The target was CTP synthetase from Halobacteria.

Target sequence: MTVLITGPDEDGLGDALTDLGIDLVRLNGVATRDSIVDAGIDSADTLVLTDMDDASIIPVAREENPEVRIVTYSRDSLPEYARGQTDLAVDPALLTADVVAEELAEQ

Starting minibinder sequence: SNYERKLQKILLGAVEVMQQYKNPNPEDLKKAMEEFVEWLKRKGFSVNFVKGDKEFEDLFRESFKDLYTKEQLEYFLKLLREQ

All structures and effects reported here came from computational predictions of the complex, and none was measured.

## Step 1: E16M

With E16M, in helix 1, the design was predicted to bind far better than the starting sequence. Binder Glu16 had formed a salt bridge with target Arg69 and a hydrogen bond with Gln107, but lay close to the like charge of Glu103. Methionine gave up both polar contacts and still packed against target Leu88 and Glu103. Relief of the repulsion probably outweighed the lost bonds. This variant became the template, the running best on which further substitutions were made.

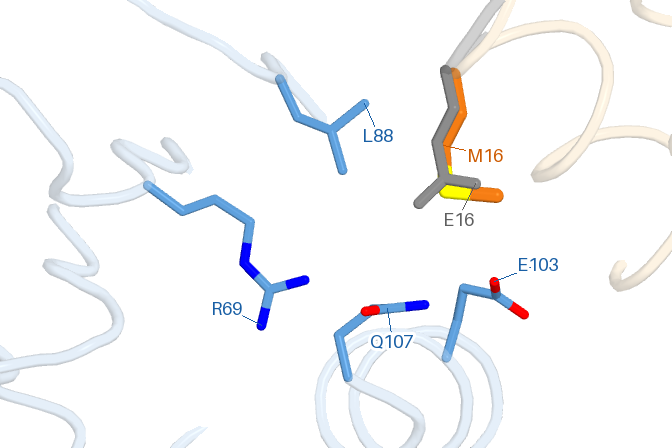
E16M near target Arg69, Leu88, Glu103 and Gln107, with the old side chain gray, the new one orange and target residues blue. In every panel, a dashed line is a polar contact in that particular model; a bond that most other predictions lack is treated as absent in the text.

## Step 2: Q8F

Q8F, also in helix 1, ranked far worse than the template. Binder Gln8 had hydrogen-bonded to the backbone of target Leu94 and to both backbone and side chain of Thr96, while resting against Leu95 and Val99. Phenylalanine kept only the Leu95 contact, and its inability to satisfy the loop's polar groups was the likely cause. Gln8 was retained.

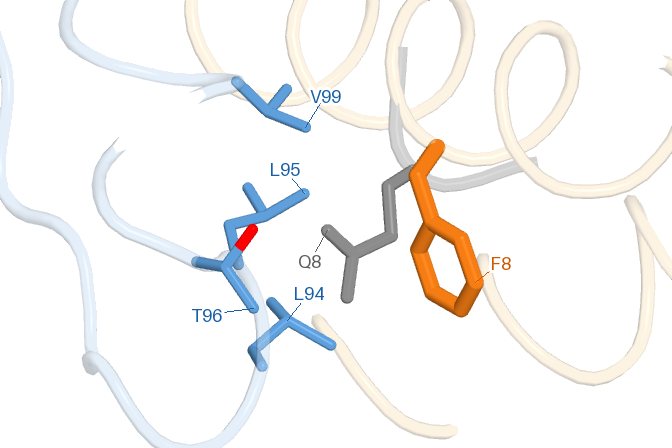
Q8F beside target Leu94, Leu95, Thr96 and Val99.

## Step 3: E62M

E62M, in helix 3, made the design more likely to bind, by the model, and was carried forward. Both side chains lay against target Leu94. Methionine may have been a better nonpolar partner for that leucine in this template, although no new contact accounted for the gain.

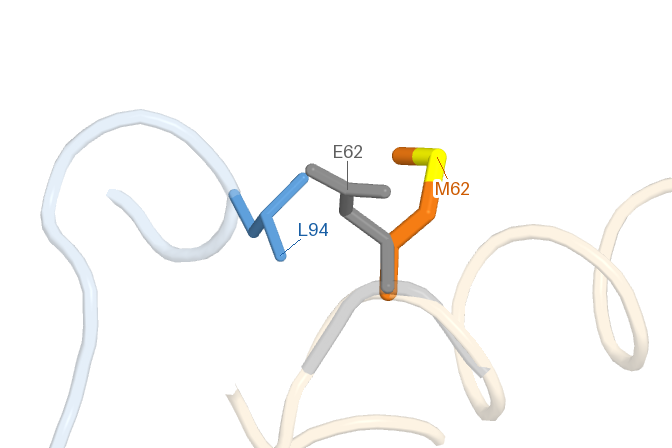
E62M beside target Leu94.

## Step 4: L59N

The helix 3 substitution L59N left the ranking about the same and was not kept. Leucine and asparagine each only grazed target Leu94, so there was probably little to lose. Binder Lys65 gained packing against target Asp76 and Ser77 without evident benefit.

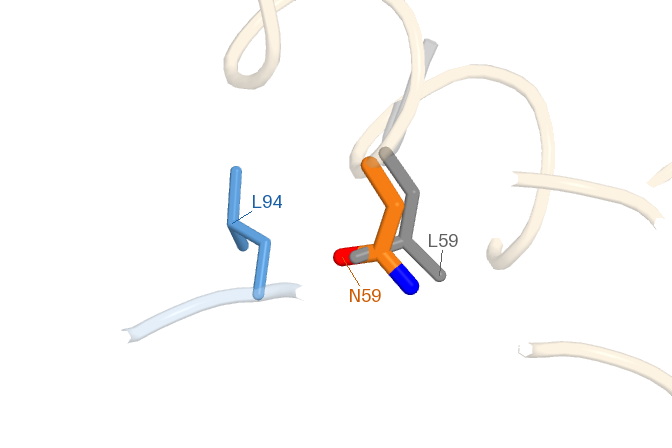
L59N near target Leu94.

## Step 5: L59A and L67Q

Together, L59A and L67Q in helix 3 were predicted to bind about as well as the template, which was retained. Binder Ala59 stayed at the margin of target Leu94. Binder Gln67, like the leucine, packed against target Arg83 and hydrogen-bonded to it through the main chain, an interaction that needs no particular side chain.

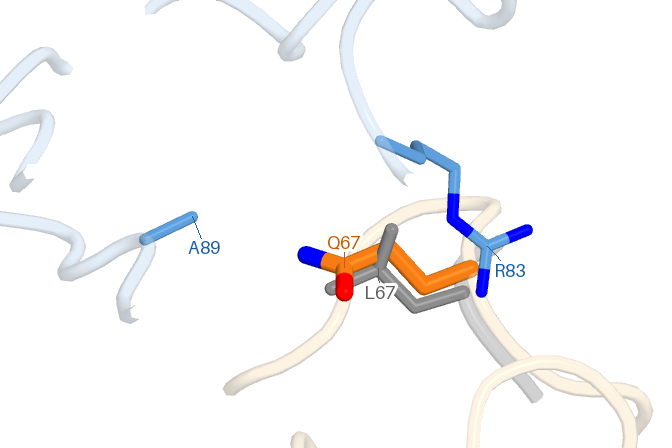
L67Q with target Arg83 and Ala89.

## Step 6: Q19A

Q19A, in helix 1, was predicted to bind far worse and was dropped. Binder Gln19 had lain against the target strand at Leu88 and Ala89 and hydrogen-bonded to the Ala89 backbone. Alanine made only a glancing contact with target Asp87 and was apparently too short to reach the strand.

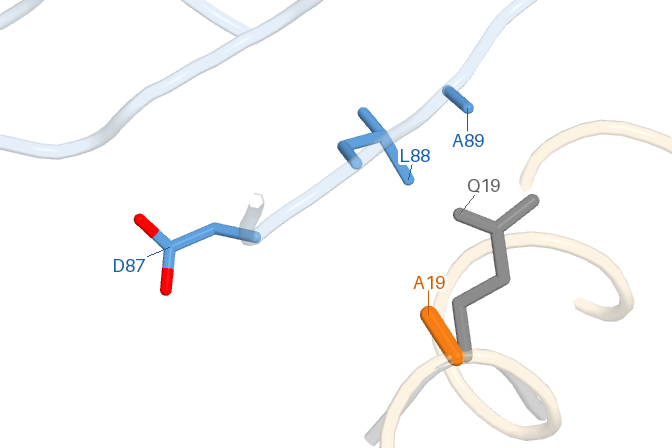
Q19A with target Asp87, Leu88 and Ala89.

## Step 7: K65M

By the model, K65M in helix 3 made binding less likely. Binder Lys65 had formed a salt bridge with target Asp91 and a hydrogen bond to the Arg75 backbone, whereas methionine found no lasting contact. Loss of the charged amino group plausibly explained the decline, and the lysine stayed.

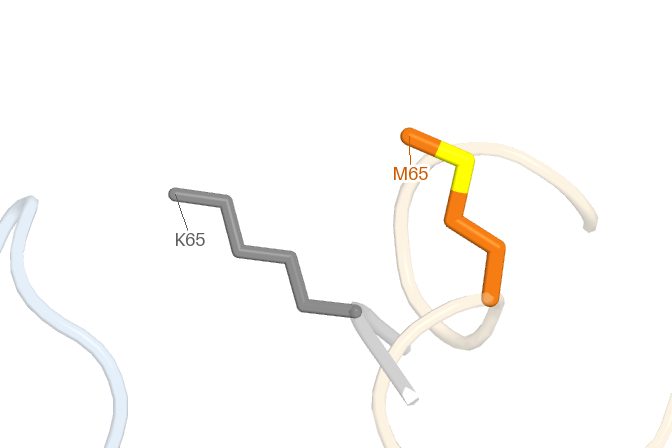
K65M, with the old binder laid onto the new pose and no target residue close enough to be drawn.

## Step 8: K43H

K43H, in helix 2, ranked about level with the template and was not adopted. Binder Lys43 had formed salt bridges with target Glu103 and Glu106, while histidine only brushed Glu106. The bridge from binder Lys9 to target Glu102 also disappeared. These ion pairs seemed to contribute little, as is common where water competes for charged groups.

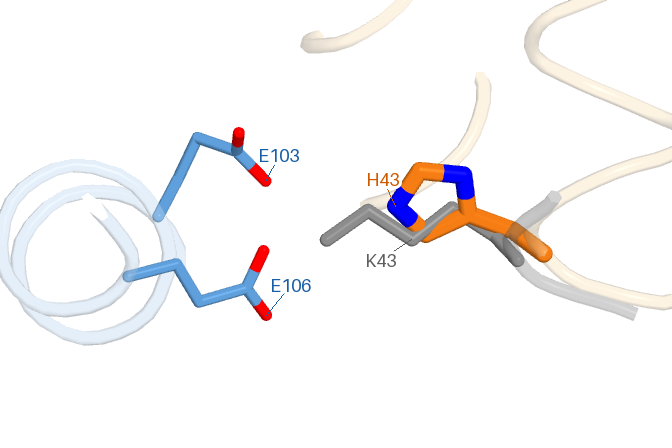
K43H with target Glu103 and Glu106.

## Step 9: Q19M

Predicted binding was essentially unchanged by Q19M, and the template stood. Methionine lacked the hydrogen bond to the target Ala89 backbone but packed along Asp87, Leu88 and Ala89. Binder Leu12 and Val15 also gained contact with target Leu88. The wider packing may have offset both that missing bond and those lost from binder Gln8 and Lys22 to the backbones of target Leu94 and Thr86.

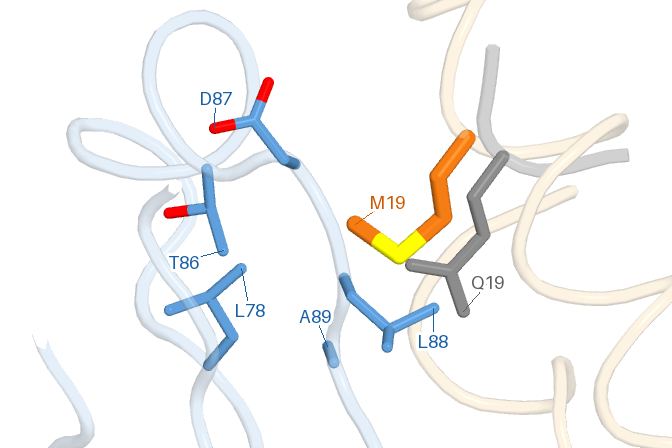
Q19M with target Leu78, Thr86, Asp87, Leu88 and Ala89.

## Step 10: M16I and K22G

The pair M16I and K22G ranked worse and was discarded. Binder Ile16 still packed against target Leu88 and Glu103. In the loop after helix 1, glycine lost the hydrogen bond from binder Lys22 to the target Thr86 backbone, and the main-chain bond from binder Leu67 to target Arg83 also went. A looser loop or a β-branched residue in the helix could have been responsible, but the two were not separated.

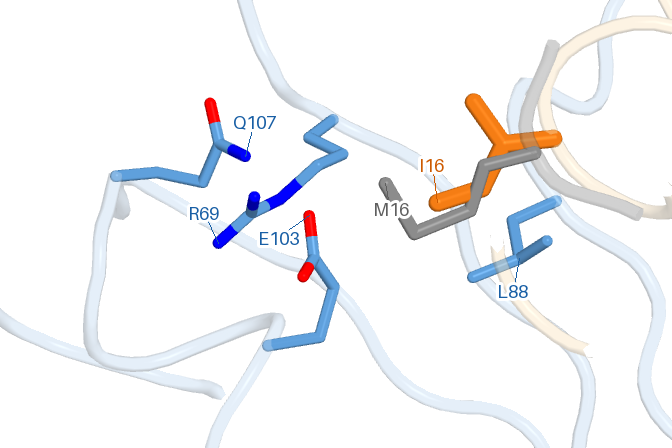
M16I with target Arg69, Leu88, Glu103 and Gln107.

## Step 11: L12M and K22W

A variant carrying L12M and K22W was predicted to bind worse, leaving the template in place. In helix 1, Met12 kept the leucine's contacts with target Leu95, Val99, Val100 and Glu103. Binder Trp22 leaned on target Arg83 instead of bonding to the Thr86 backbone. Either the more flexible methionine or the bulky ring in the loop might have carried the cost.

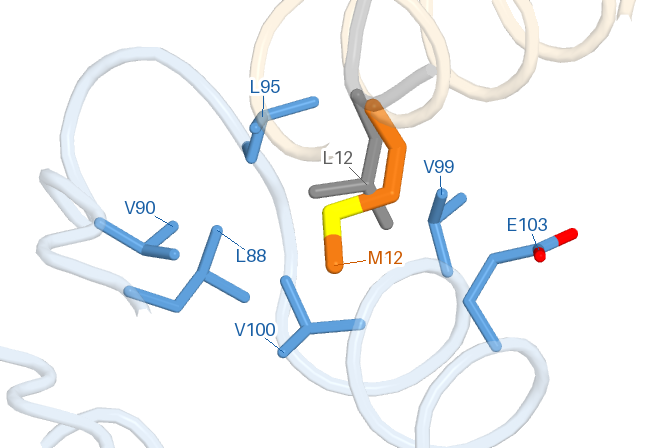
L12M among target Leu88, Val90, Leu95, Val99, Val100 and Glu103.

## Step 12: D53N and F64L

Combining D53N, in a loop, with F64L, in helix 3, gave a design that ranked better and became the template. Neither position made a stable contact with the target before or after. The contacts therefore did not explain the gain, and neither substitution could be credited alone.

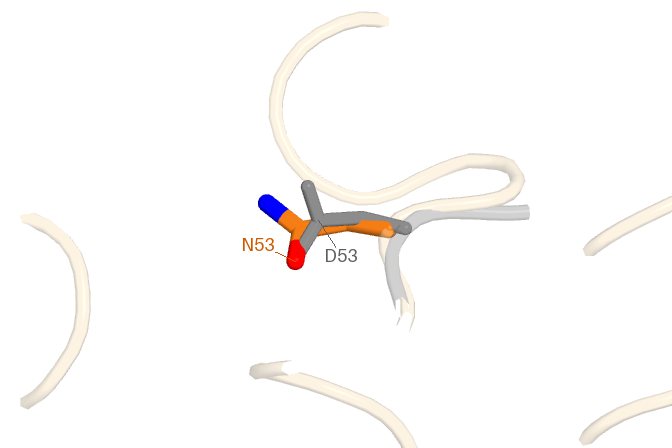
D53N, with no target residue close enough to be drawn.

## Step 13: R5G

With R5G, near the start of helix 1, the design was about as likely to bind as the template, by the model. Glycine lost the arginine's packing against target Val99 and its salt bridge with Glu102, which suggested that both were dispensable. The substitution was not carried forward.

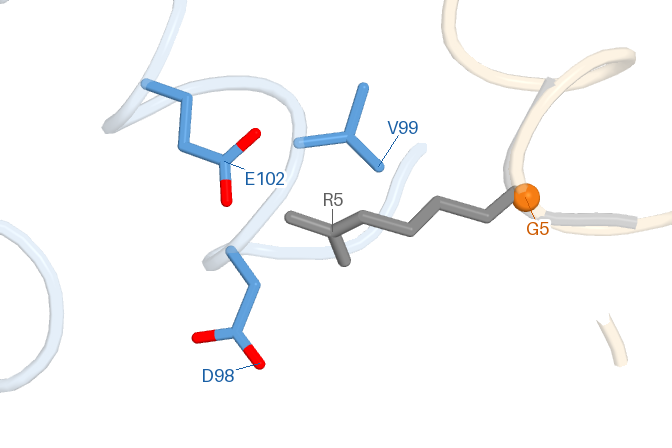
R5G with target Asp98, Val99 and Glu102.

## Step 14: R5L and V15N

R5L and V15N, both in helix 1, made no appreciable difference to the ranking and were not kept. Binder Leu5 lost the bridge to target Glu102 and scarcely reached Val99. Binder Asn15, like the valine, only skimmed target Leu88 and Ala89. Both positions appeared peripheral.

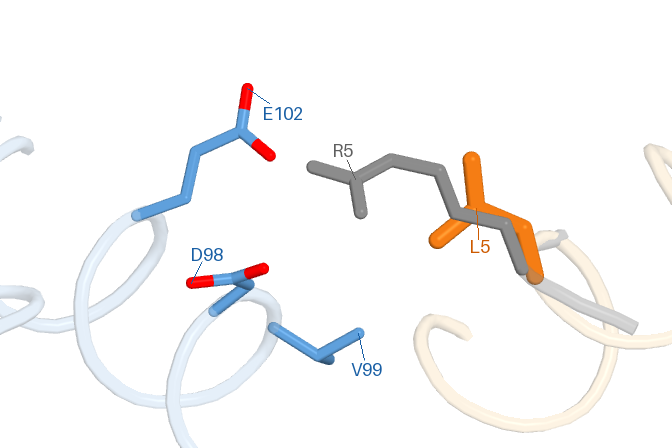
R5L with target Asp98, Val99 and Glu102.

## Step 15: Y68W

Y68W, in the loop after helix 3, was predicted to bind worse. Binder Tyr68 had rested against target Arg83, but tryptophan held no steady contact. Binder Lys22 also lost its hydrogen bonds to target Arg83 and Thr86, although binder Gln20 gained one to the target Asp87 backbone. The larger ring may have fitted poorly and disturbed its neighbors. Tyr68 was retained.

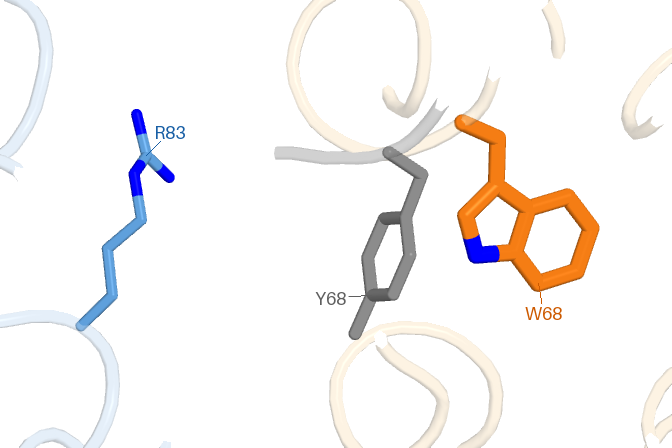
Y68W near target Arg83.

## Step 16: Q20S and M62E

Q20S in helix 1, paired with the reversion M62E, ranked about the same, and the template was kept. Serine lost a faint contact with target Asp87, while glutamate still packed against target Leu94. The advantage of methionine in step 3 was thus not apparent here. Ser20 or the substitutions from step 12 may have masked it, but the contacts did not show how.

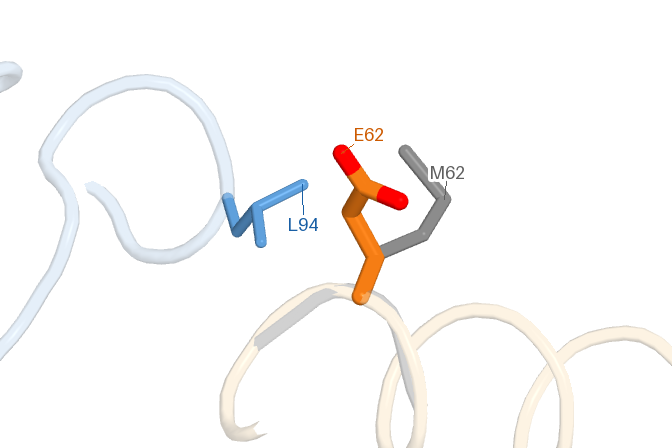
M62E beside target Leu94.

## Step 17: Q19M and S46H

The combination of Q19M and S46H was predicted to bind much like the template and did not replace it. As in step 9, methionine exchanged the hydrogen bond to target Ala89 for packing that extended to Asp87. Binder position 46, in a loop, made no persistent target contact with either side chain.

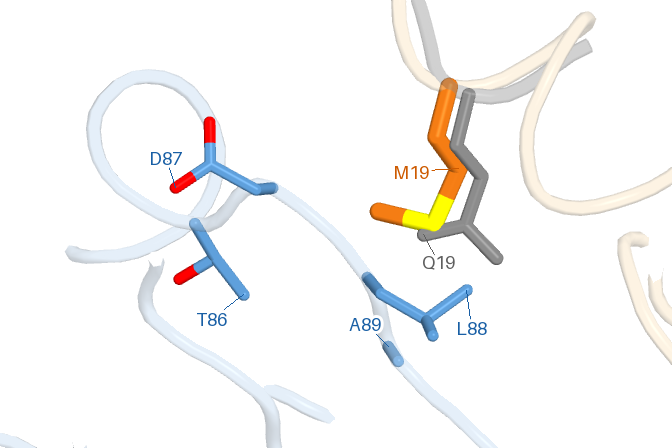
Q19M with target Thr86, Asp87, Leu88 and Ala89.

## Step 18: Q19F and L59F

Q19F with L59F made the design less likely to bind, by the model, and neither was kept. Binder Phe19 spread across target Thr86 to Ala89 without the backbone hydrogen bond, and binder Phe59 came to rest on target Leu94. More contact was therefore not enough. One or both rigid rings may have been too bulky, but neither was tested alone.

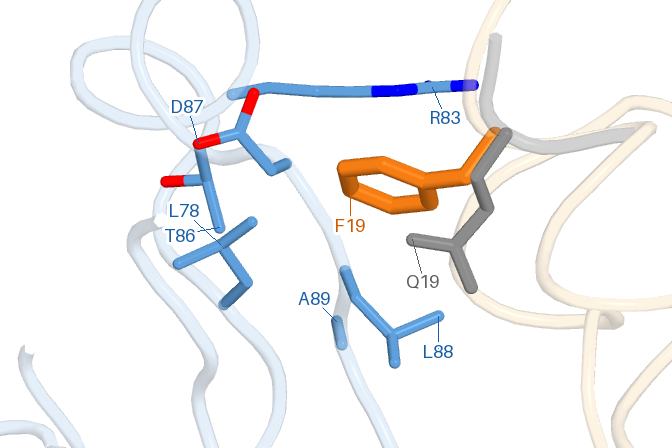
Q19F with target Leu78, Arg83, Thr86, Asp87, Leu88 and Ala89.

## Final design and target preferences

The best design was the template from step 12, carrying E16M, D53N, E62M and F64L. It ranked far better than the start, and its interface was predicted with confidence.

Final sequence: SNYERKLQKILLGAVMVMQQYKNPNPEDLKKAMEEFVEWLKRKGFSVNFVKGNKEFEDLFRMSLKDLYTKEQLEYFLKLLREQ

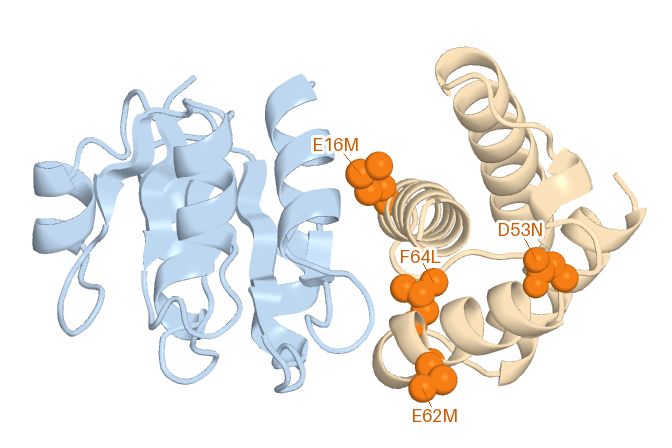
The final complex, with the target pale blue, the binder pale orange and side chains that differ from the start as orange spheres.

The predictions favored an interface carried by binder helix 1. They preferred glutamine at position 8, bonding to the target loop from Leu94 to Thr96, and uncharged methionine at position 16, beside target Leu88 and Glu103. Position 19 called for a long, flexible side chain, glutamine or methionine, that reached the target strand at Leu88 and Ala89. Binder Leu11 and Leu12 covered the nonpolar patch around target Leu95, though neither was varied alone.

Elsewhere on the binder, the predictions favored Tyr68 against target Arg83 and lysine over methionine at position 65, although that lysine was not among the final contacts. Met62 helped in one background, and Asn53 with Leu64 helped for no visible reason. The salt bridges from binder positions 5 and 43 appeared dispensable. The clearest things to avoid were an acidic residue at position 16, phenylalanine at 8 and a very short side chain at 19, followed by tryptophan at 68 and paired aromatic rings at 19 and 59. Both variants that replaced binder Lys22 also ranked worse, though each carried a second substitution.